The target was an antibiotic biosynthesis monooxygenase from Pseudomonadota. Its site lay along a lysine-rich strand near the end of the chain, together with neighboring strands, loops and a helical patch. The binder was an antibody Fv.

Target sequence: MYAVTVLFDIRPEYESNFEARVVRQAAESLDLEPGCRVFDVCRDEDQRNRFFLYEIYDDDDAFRAHLESNHFQAFDDDIRAWVLKKKVWTYRRLRPLG

Starting design: VH: QVQLVQSGAEVKKPGASVKVSCKASGYDVRKANFHWVRQAPGQGLEWMGETLPVGISATYNEKFKGKATMTRDTSTSTAYMELSSLRSEDTAVYYCTIELKMQDYLQYWGQGTLVTVSS VL: DIVMTQTPLSLSVTPGQPASISCRSSQSLLSGDGNYELEWYLQKPGQSPKLLIYKASNRSSGVPDRFSGSGSGTGFTLKISRVEAEDVGVYYCFQSVQYPYTFGGGTKLEIK

Computed backbone of the complex, before any changes:
């Protein structure tokens, strides 16, 4: 399994808009992408403008399909002006196997 | 022993485009962010944008949005920056620089690529 | 955009004497992970920039211990305890706490 972590720092005036939009994106990825297994959205309890995403895909091709999807590209466009900083890291998930 | 080697100097006419390459060695580029930095003659450094580790995703300084297109090819460990509709004010040295996984700072720099735009 | 203001613009120093370069940001450079996202670079004549200090106070590998960084919030300082001829060039501070990432205007160091 291919793990992806995303860290977003969001402009404070758009925190609620981003939360709603990224939760919708998580649902769309799980519903529309057969290769998307997990899409967890977390919000920092102290720094309220910071969000953490934990995503699991079948492999790197499945993650590429996610990035190329119309629904992701729409999400990326919608949020672009709200983002202060974005970090993306990728991992091979060693446990659980699958 | 991370090294970044950029493509050679270019001379272009206004309206043309140029594609600068940056080949990395000594590190798995799937774990790194490539950044691009501009330095106009006699001027300081200016951050242009970055590419994320995978996919077609890039984040641009708004000043260069529509002017610059940043891509990468992980199979060749090479990052690219294309500048379109060149004007004389695009004359500069363009640096690629790399942020390794979990570091959050620009550690290794290419040698720079001079792009000269003249009629 | 976060504005990074360096002072002085230029600095002429007798070899062996100390030097100090200031960088002030228009906003705090504190990241959510508790680090200050402030770097110092030296660009020697005709060369690409080289990392000196990362996250405000950490020396990069191979950087002599006469270089030190300090500061917090919006104010940061690069110090050279004893300037050598090889230290000539332009020093830049840099923030990566939010887009667009920005450099200071540079401080030129010369030997007197």
């Amino acid at each position: 399994m291919y793990a992806v972590t995303v860290l977003f720092d969001i402009r404070p005036e758009y925190e609620s808009n981003f939360e709603a939009r990224v939760v919708r994106q998580a649902a769309e990825s799980l519903d529309l992408e057969p290769g998307c297994r997990v899409f967890d959205v977390c919000r920092d309890e102290d720094q309220r403008n910071r969000f953490f995403l934990y995503e699991i895909y079948d492999d790197d091709d499945a993650f590429r399909a996610h990035l190329e999807s119309n629904h992701f590209q729409a999400f990326d466009d919608d949020i672009r002006a709200w983002v202060l900083k974005k970090k993306v890291w990728t991992y091979r998930r060693l446990r659980p196997l699958g | 022993q991370v090294q970044l080697v950029q493509s050679g100097a270019e001379v272009k006419k206004p309206g043309a485009s140029v594609k600068v390459s940056c080949k990395a060695s000594g590190y798995d580029v799937r774990k790194a962010n490539f950044h691009w930095v501009r330095q106009a003659p006699g001027q300081g450094l200016e951050w242009m944008g970055e590419t994320l580790p995978v996919g077609i995703s890039a984040t641009y300084n708004e000043k260069f949005k529509g002017k610059a297109t940043m891509t990468r090819d992980t199979s060749t460990s090479t990052a690219y920056m294309e500048l379109s509709s060149l004007r004389s004010e695009d004359t500069a040295v363009y640096y690629c620089t790399i942020e390794l996984k979990m570091q959050d700072y620009l550690q290794y720099w290419g040698q720079g690529t001079l792009v000269t735009v003249s009629s | 955009d976060i504005v990074m203001t360096q002072t002085p613009l230029s600095l002429s120093v007798t070899p062996g004497q100390p030097a100090s370069i200031s960088c002030r940001s228009s906003q705090s450079l504190l990241s959510g992970d508790g680090n200050y996202e402030l770097e110092w670079y030296l660009q020697k004549p005709g060369q690409s920039p080289k990392l000196l200090i990362y996250k405000a106070s950490n020396r990069s590998s191979g950087v002599p211990d006469r270089f030190s960084g300090s500061g917090s919030g919006t104010g940061f300082t690069l110090k050279i305890s004893r300037v050598e001829a090889e230290d000539v060039g332009v020093y830049y501070c840099f923030q990566s706490v939010q887009y667009p990432y920005t450099f200071g205007g540079g401080t030129k160091l010369e030997i007197k």

All structures and effects on binding here were computed, not measured, and may be mistaken. Numbering runs sequentially along each chain; antibody residues carry VH or VL, and residues without a prefix belong to the target.

At the start, CDR-L3 lay along L84 to K86, CDR-H3 met the lysines K85 and K87 and the stretch from W89 to Y91, and CDR-H2 touched F63, V88 and W89. Each candidate was made from, and compared with, the best so far, called the working design.

The first candidate combined VH L52S with VL Y99K and was predicted to bind far worse. VH L52 had rested against V88, while VL Y99 had covered L84 and K85 and hydrogen-bonded to the strand's backbone. No reliable pose emerged, although losing two bulky side chains and adding positive charge beside lysines could explain the result.

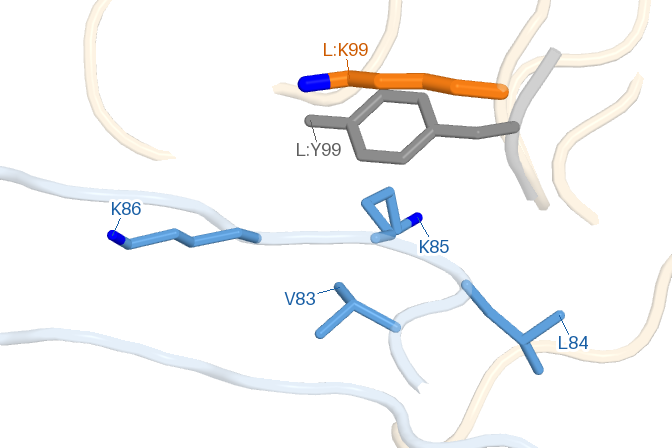
VL Y99K beside V83 to K86, with the old side chain gray, the new one orange and target residues blue. In every panel, a dashed line is a polar contact in that particular model; the discussion ignores those that don't recur across predictions.

VH S57P, in CDR-H2, was expected to help and became part of the working design. The serine had made no consistent contact, and the proline only grazed D76. Elsewhere, VL G32 gained a backbone hydrogen bond to Q47, while VH P53 loosened its hold and VH D104 lost its salt bridge to K85. Proline restricts the backbone, so the benefit may have come from loop shape.

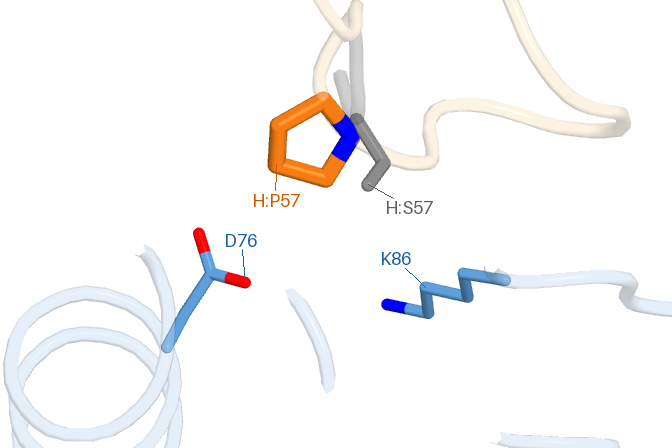
VH S57P with D76 and K86.

Pairing VH P53M with VH M102I was predicted to be harmless but no improvement, so neither was kept. The methionine at VH 53 brushed V88 and T90, little more than the proline had managed. The isoleucine gave up the packing of VH M102 on W89, suggesting that this contact was dispensable.

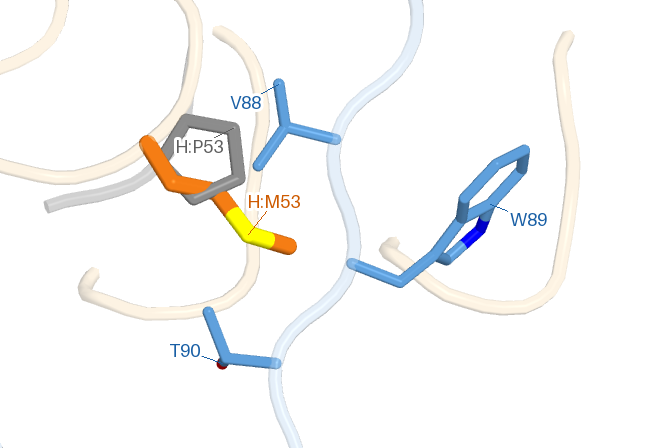
VH P53M near V88, W89 and T90.

With VH L52I and VL S96T, the design was inferior by the score. The isoleucine sat more firmly on V88 than the leucine had, and the threonine kept the serine's backbone hydrogen bond to K85. The contacts did not explain the decline.

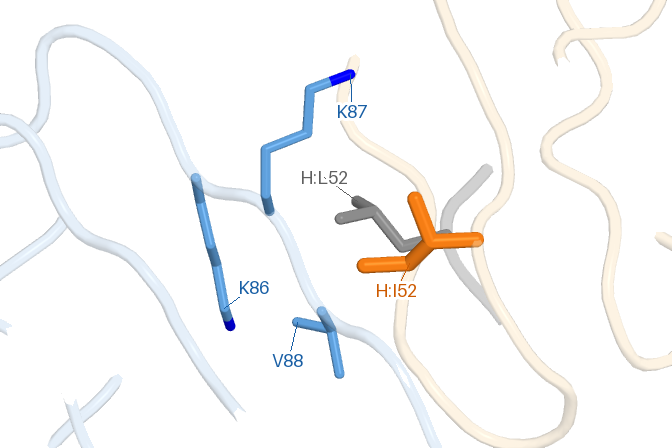
VH L52I alongside K86, K87 and V88.

Two changes in CDR-H3, VH M102K and VH D104M, were expected to hurt badly. The lysine lost contact with W89, and the new methionine lay against K87 and W89 where the aspartate had formed a salt bridge with K87. VH E50 picked up that pairing, but adding a positive charge and removing a negative one probably suited this lysine-rich strand poorly.

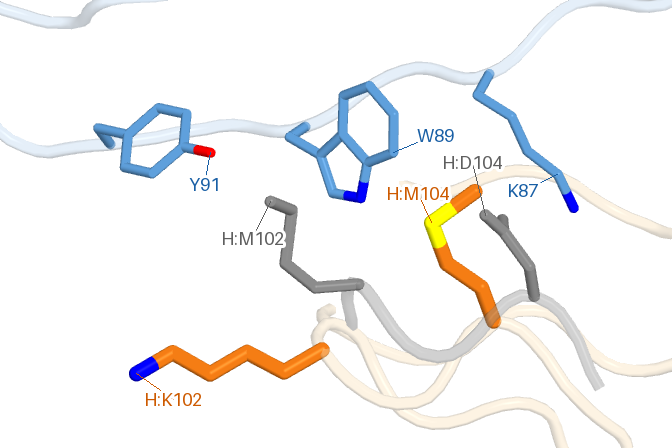
VH D104M and VH M102K with K87, W89 and Y91.

VH E50N, alone, was expected to give a much weaker binder. This CDR-H2 glutamate had only skimmed K86; the asparagine had no lasting contact, and VH M102 came off W89. Charges act over a distance, so the acid may have mattered more than its light touch implied.

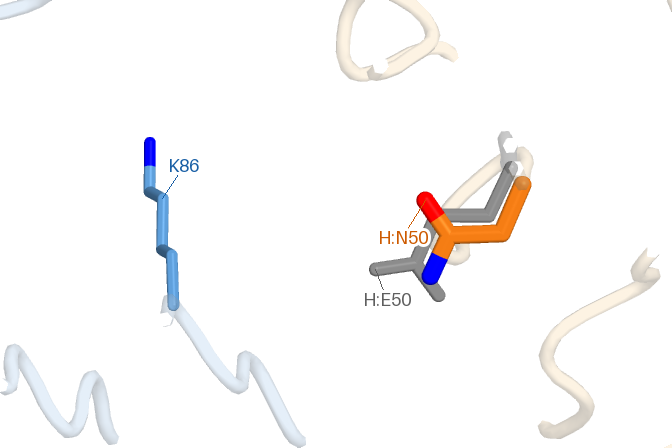
VH E50N near K86.

The candidate with VH L52T and VL S96Q was predicted to bind much worse. The threonine lost the leucine's faint contacts with K86 and V88. The glutamine retained the backbone bond to K85 and added a hydrogen bond to K87, while VL S31 bonded to R50. Extra hydrogen bonds were evidently no guarantee of a better design.

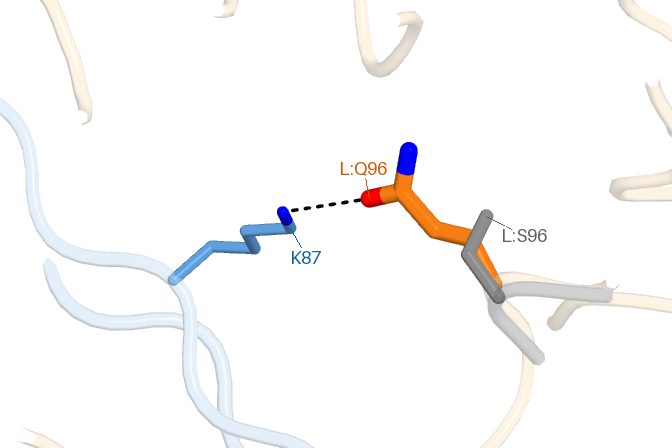
VL S96Q with K87.

VH D104F together with VL S96K was predicted to be very harmful. The old residues had supplied a salt bridge to K87 and a backbone bond to K85, and the new pair yielded no trustworthy pose. Once again an acid had been removed and a lysine added, plausibly making the strand harder to approach.

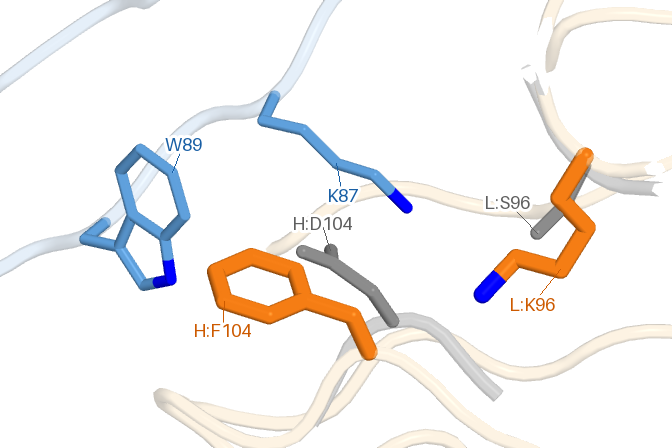
VH D104F and VL S96K with K87 and W89.

On its own, VL Y101R in CDR-L3 was far inferior by the score. The tyrosine had lightly touched K85 and K87, whereas the arginine put its positive charge close to that of K87. Repulsion was the likely cause.

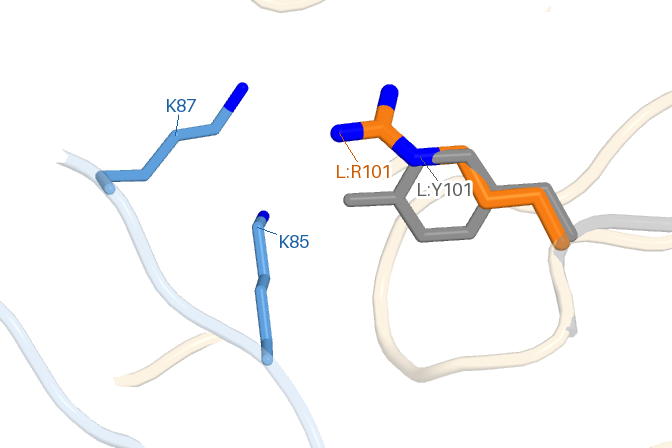
VL Y101R beside K85 and K87.

Next came VH I56Y with VL G32L, which was expected to be a stronger binder and became the working design. The isoleucine had contacted F63, L67 and V88; the tyrosine reached L67, F72, K86 and V88, and neighboring VH P57 settled onto F72 and D76. In CDR-L1, the leucine kept the glycine's backbone bond to Q47 and added packing against D9, Q47 and R50, while VL D33 formed a salt bridge with R50. Both larger side chains seemed to fill available space, so neither could take sole credit.

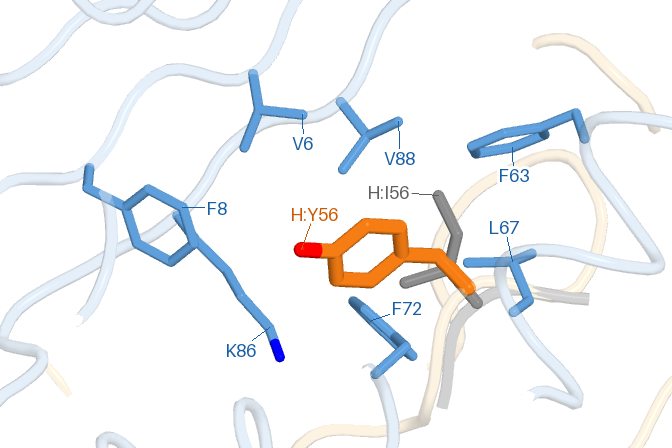
VH I56Y among V6, F8, F63, L67, F72, K86 and V88.

VL L32R was predicted to bind about equally well and was not adopted. In place of the leucine's contacts with D9 and Q47, the arginine made a salt bridge with D44. It also lay against the like-charged R50, which lost its pairing with VL D33, so gains and losses may have cancelled.

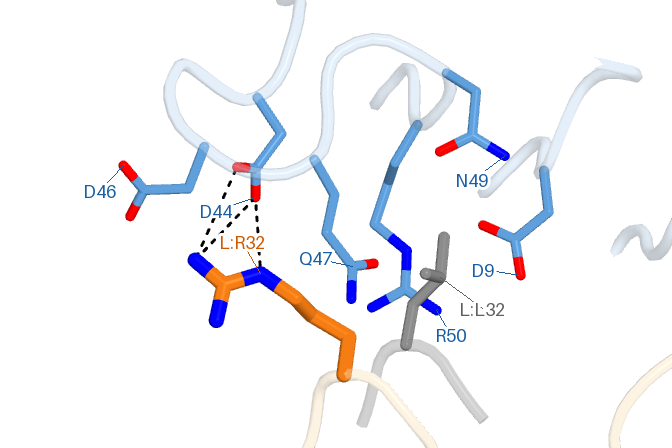
VL L32R with D9, D44, Q47 and R50.

Combining VH G55R with VL Y101I was expected to hurt. The CDR-H2 glycine had just touched L67, and the arginine ended up near another positive charge, R64. The isoleucine lost the tyrosine's light contact with K85, and the salt bridge from VH E99 to K87 disappeared. Either change could have been responsible.

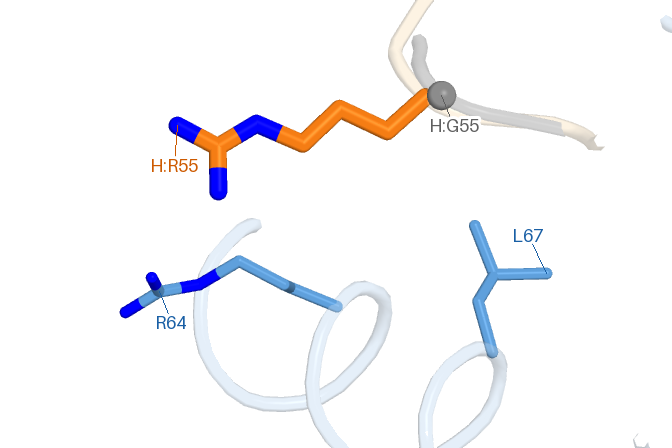
VH G55R near R64 and L67.

VH Y56F with VL Y99M was predicted to bind far worse. The phenylalanine kept most of the tyrosine's partners, exchanging F72 for F63. The methionine retained only the backbone-to-backbone bond with L84, losing the packing along V83 to K86 and the hydrogen bond to the K86 backbone. That broader loss made VL Y99M the likelier culprit, though it was not tested alone.

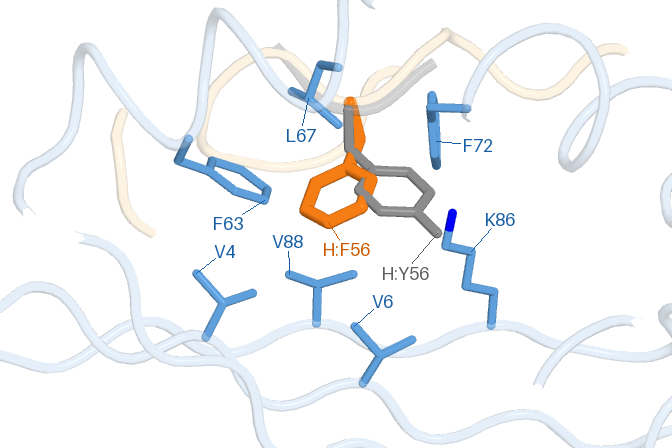
VH Y56F among V6, F63, L67, F72, K86 and V88.

A pair of CDR-L3 changes, VL S96N and VL Y101F, proved superior by the score and was carried forward. The asparagine preserved the backbone bond to K85, and the phenylalanine pressed against that lysine where the tyrosine had only brushed it. An aromatic ring suits the hydrocarbon stem of a lysine, but the gain may also have come from wider shifts. VH Y56 reached V6, VH P57 made a backbone bond to K86, and K87 switched its salt bridge from VH E99 to VL D33.

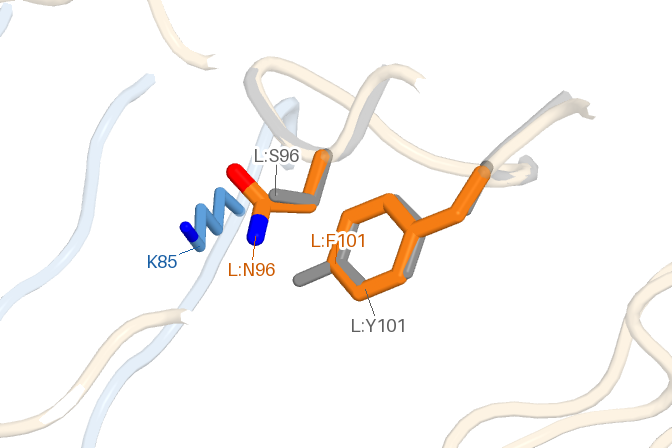
VL S96N and VL Y101F with K85.

VH P57G was expected to make a much weaker binder. The proline had lain on F72 and D76 and bonded through its backbone to K86; the glycine merely grazed L67. VH Y56 also lost K86, and VL Y99 lost its packing on L84. Together with the earlier comparison against serine, this suggested that the rigid ring helped position the loop.

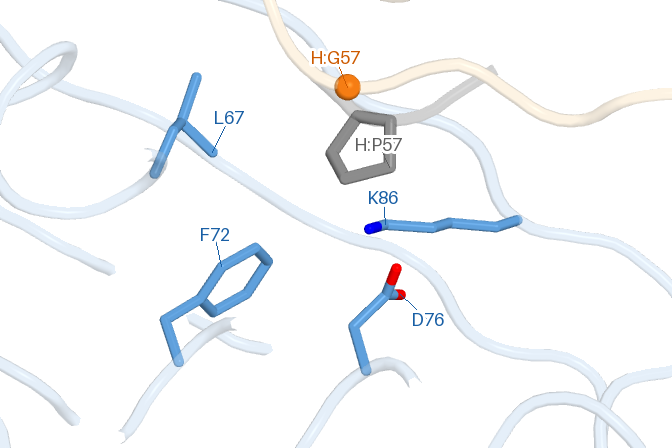
VH P57G with L67, F72, D76 and K86.

In CDR-H3, VH K101R with VH M102G was predicted to be helpful, and both entered the working design. The arginine kept the lysine's packing on W89 and its hydrogen bond to the T90 backbone, but dropped Y91. The glycine scarcely met W89, where the methionine had packed, while VH L52 gained a firmer contact with V88. The contacts offered no clear reason for the improvement, though glycine may have let the loop relax.

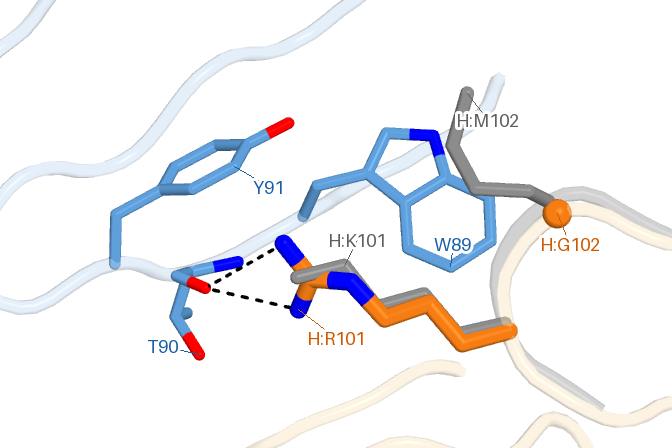
VH K101R and VH M102G beside W89, T90 and Y91.

VH Y56K with VL Y99F was expected to hurt severely. The tyrosine at VH 56 had nestled among V6, F63, L67, F72 and V88, a hydrophobic pocket ill suited to a charge, and the lysine made only a glancing contact with L67. The phenylalanine kept the backbone bond to L84 and the packing on K85 and K86. It lost its packing on V83 and L84, however, and had no hydroxyl to bond to the K86 backbone.

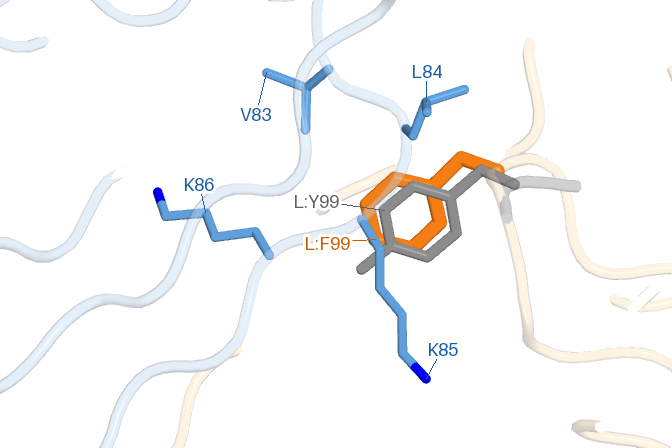
VL Y99F along V83 to K86.

The best design overall therefore carried VH I56Y, S57P, K101R and M102G, plus VL G32L, S96N and Y101F. It was predicted to bind far better than the start, with a confidently modelled interface.

Final design: VH: QVQLVQSGAEVKKPGASVKVSCKASGYDVRKANFHWVRQAPGQGLEWMGETLPVGYPATYNEKFKGKATMTRDTSTSTAYMELSSLRSEDTAVYYCTIELRGQDYLQYWGQGTLVTVSS VL: DIVMTQTPLSLSVTPGQPASISCRSSQSLLSLDGNYELEWYLQKPGQSPKLLIYKASNRSSGVPDRFSGSGSGTGFTLKISRVEAEDVGVYYCFQNVQYPFTFGGGTKLEIK

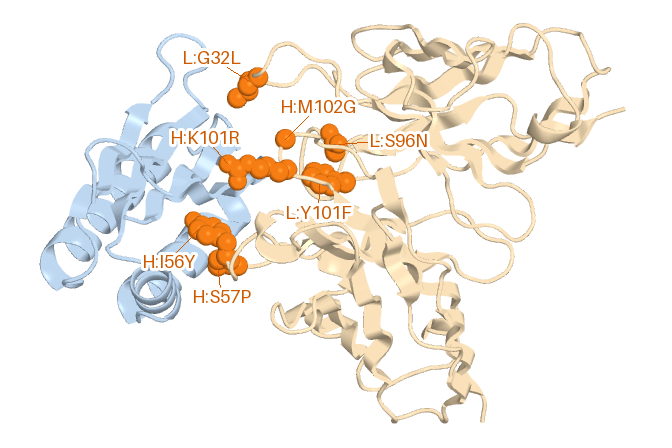
The whole final complex, with the target pale blue, the binder pale orange and side chains that differ from the start as orange spheres.

The predictions favored a binder that followed the strand from V83 to T90 and filled the hydrophobic pocket beside it. That meant tyrosine at VH 56 in the pocket, proline at VH 57 against F72 and D76, and leucine at VH 52 on K86 and V88. Along the strand, they favored tyrosine at VL 99 for both packing and hydrogen bonding, with asparagine at VL 96 and phenylalanine at VL 101 meeting K85. At the edges, arginine at VH 101 lay on W89 with no need for bulk at VH 102, and leucine or arginine served at VL 32. Many of these preferences came from paired changes, so they were less certain than the case for the proline.

The predictions also favored keeping acids near the target's basic residues: VH E50 most clearly, along with VH D104 by K87 and VL D33 by R50. The things to avoid were removing those acids, adding positive charge near K85 and K87, putting a charge in the hydrophobic pocket, and giving up the proline's rigidity in CDR-H2.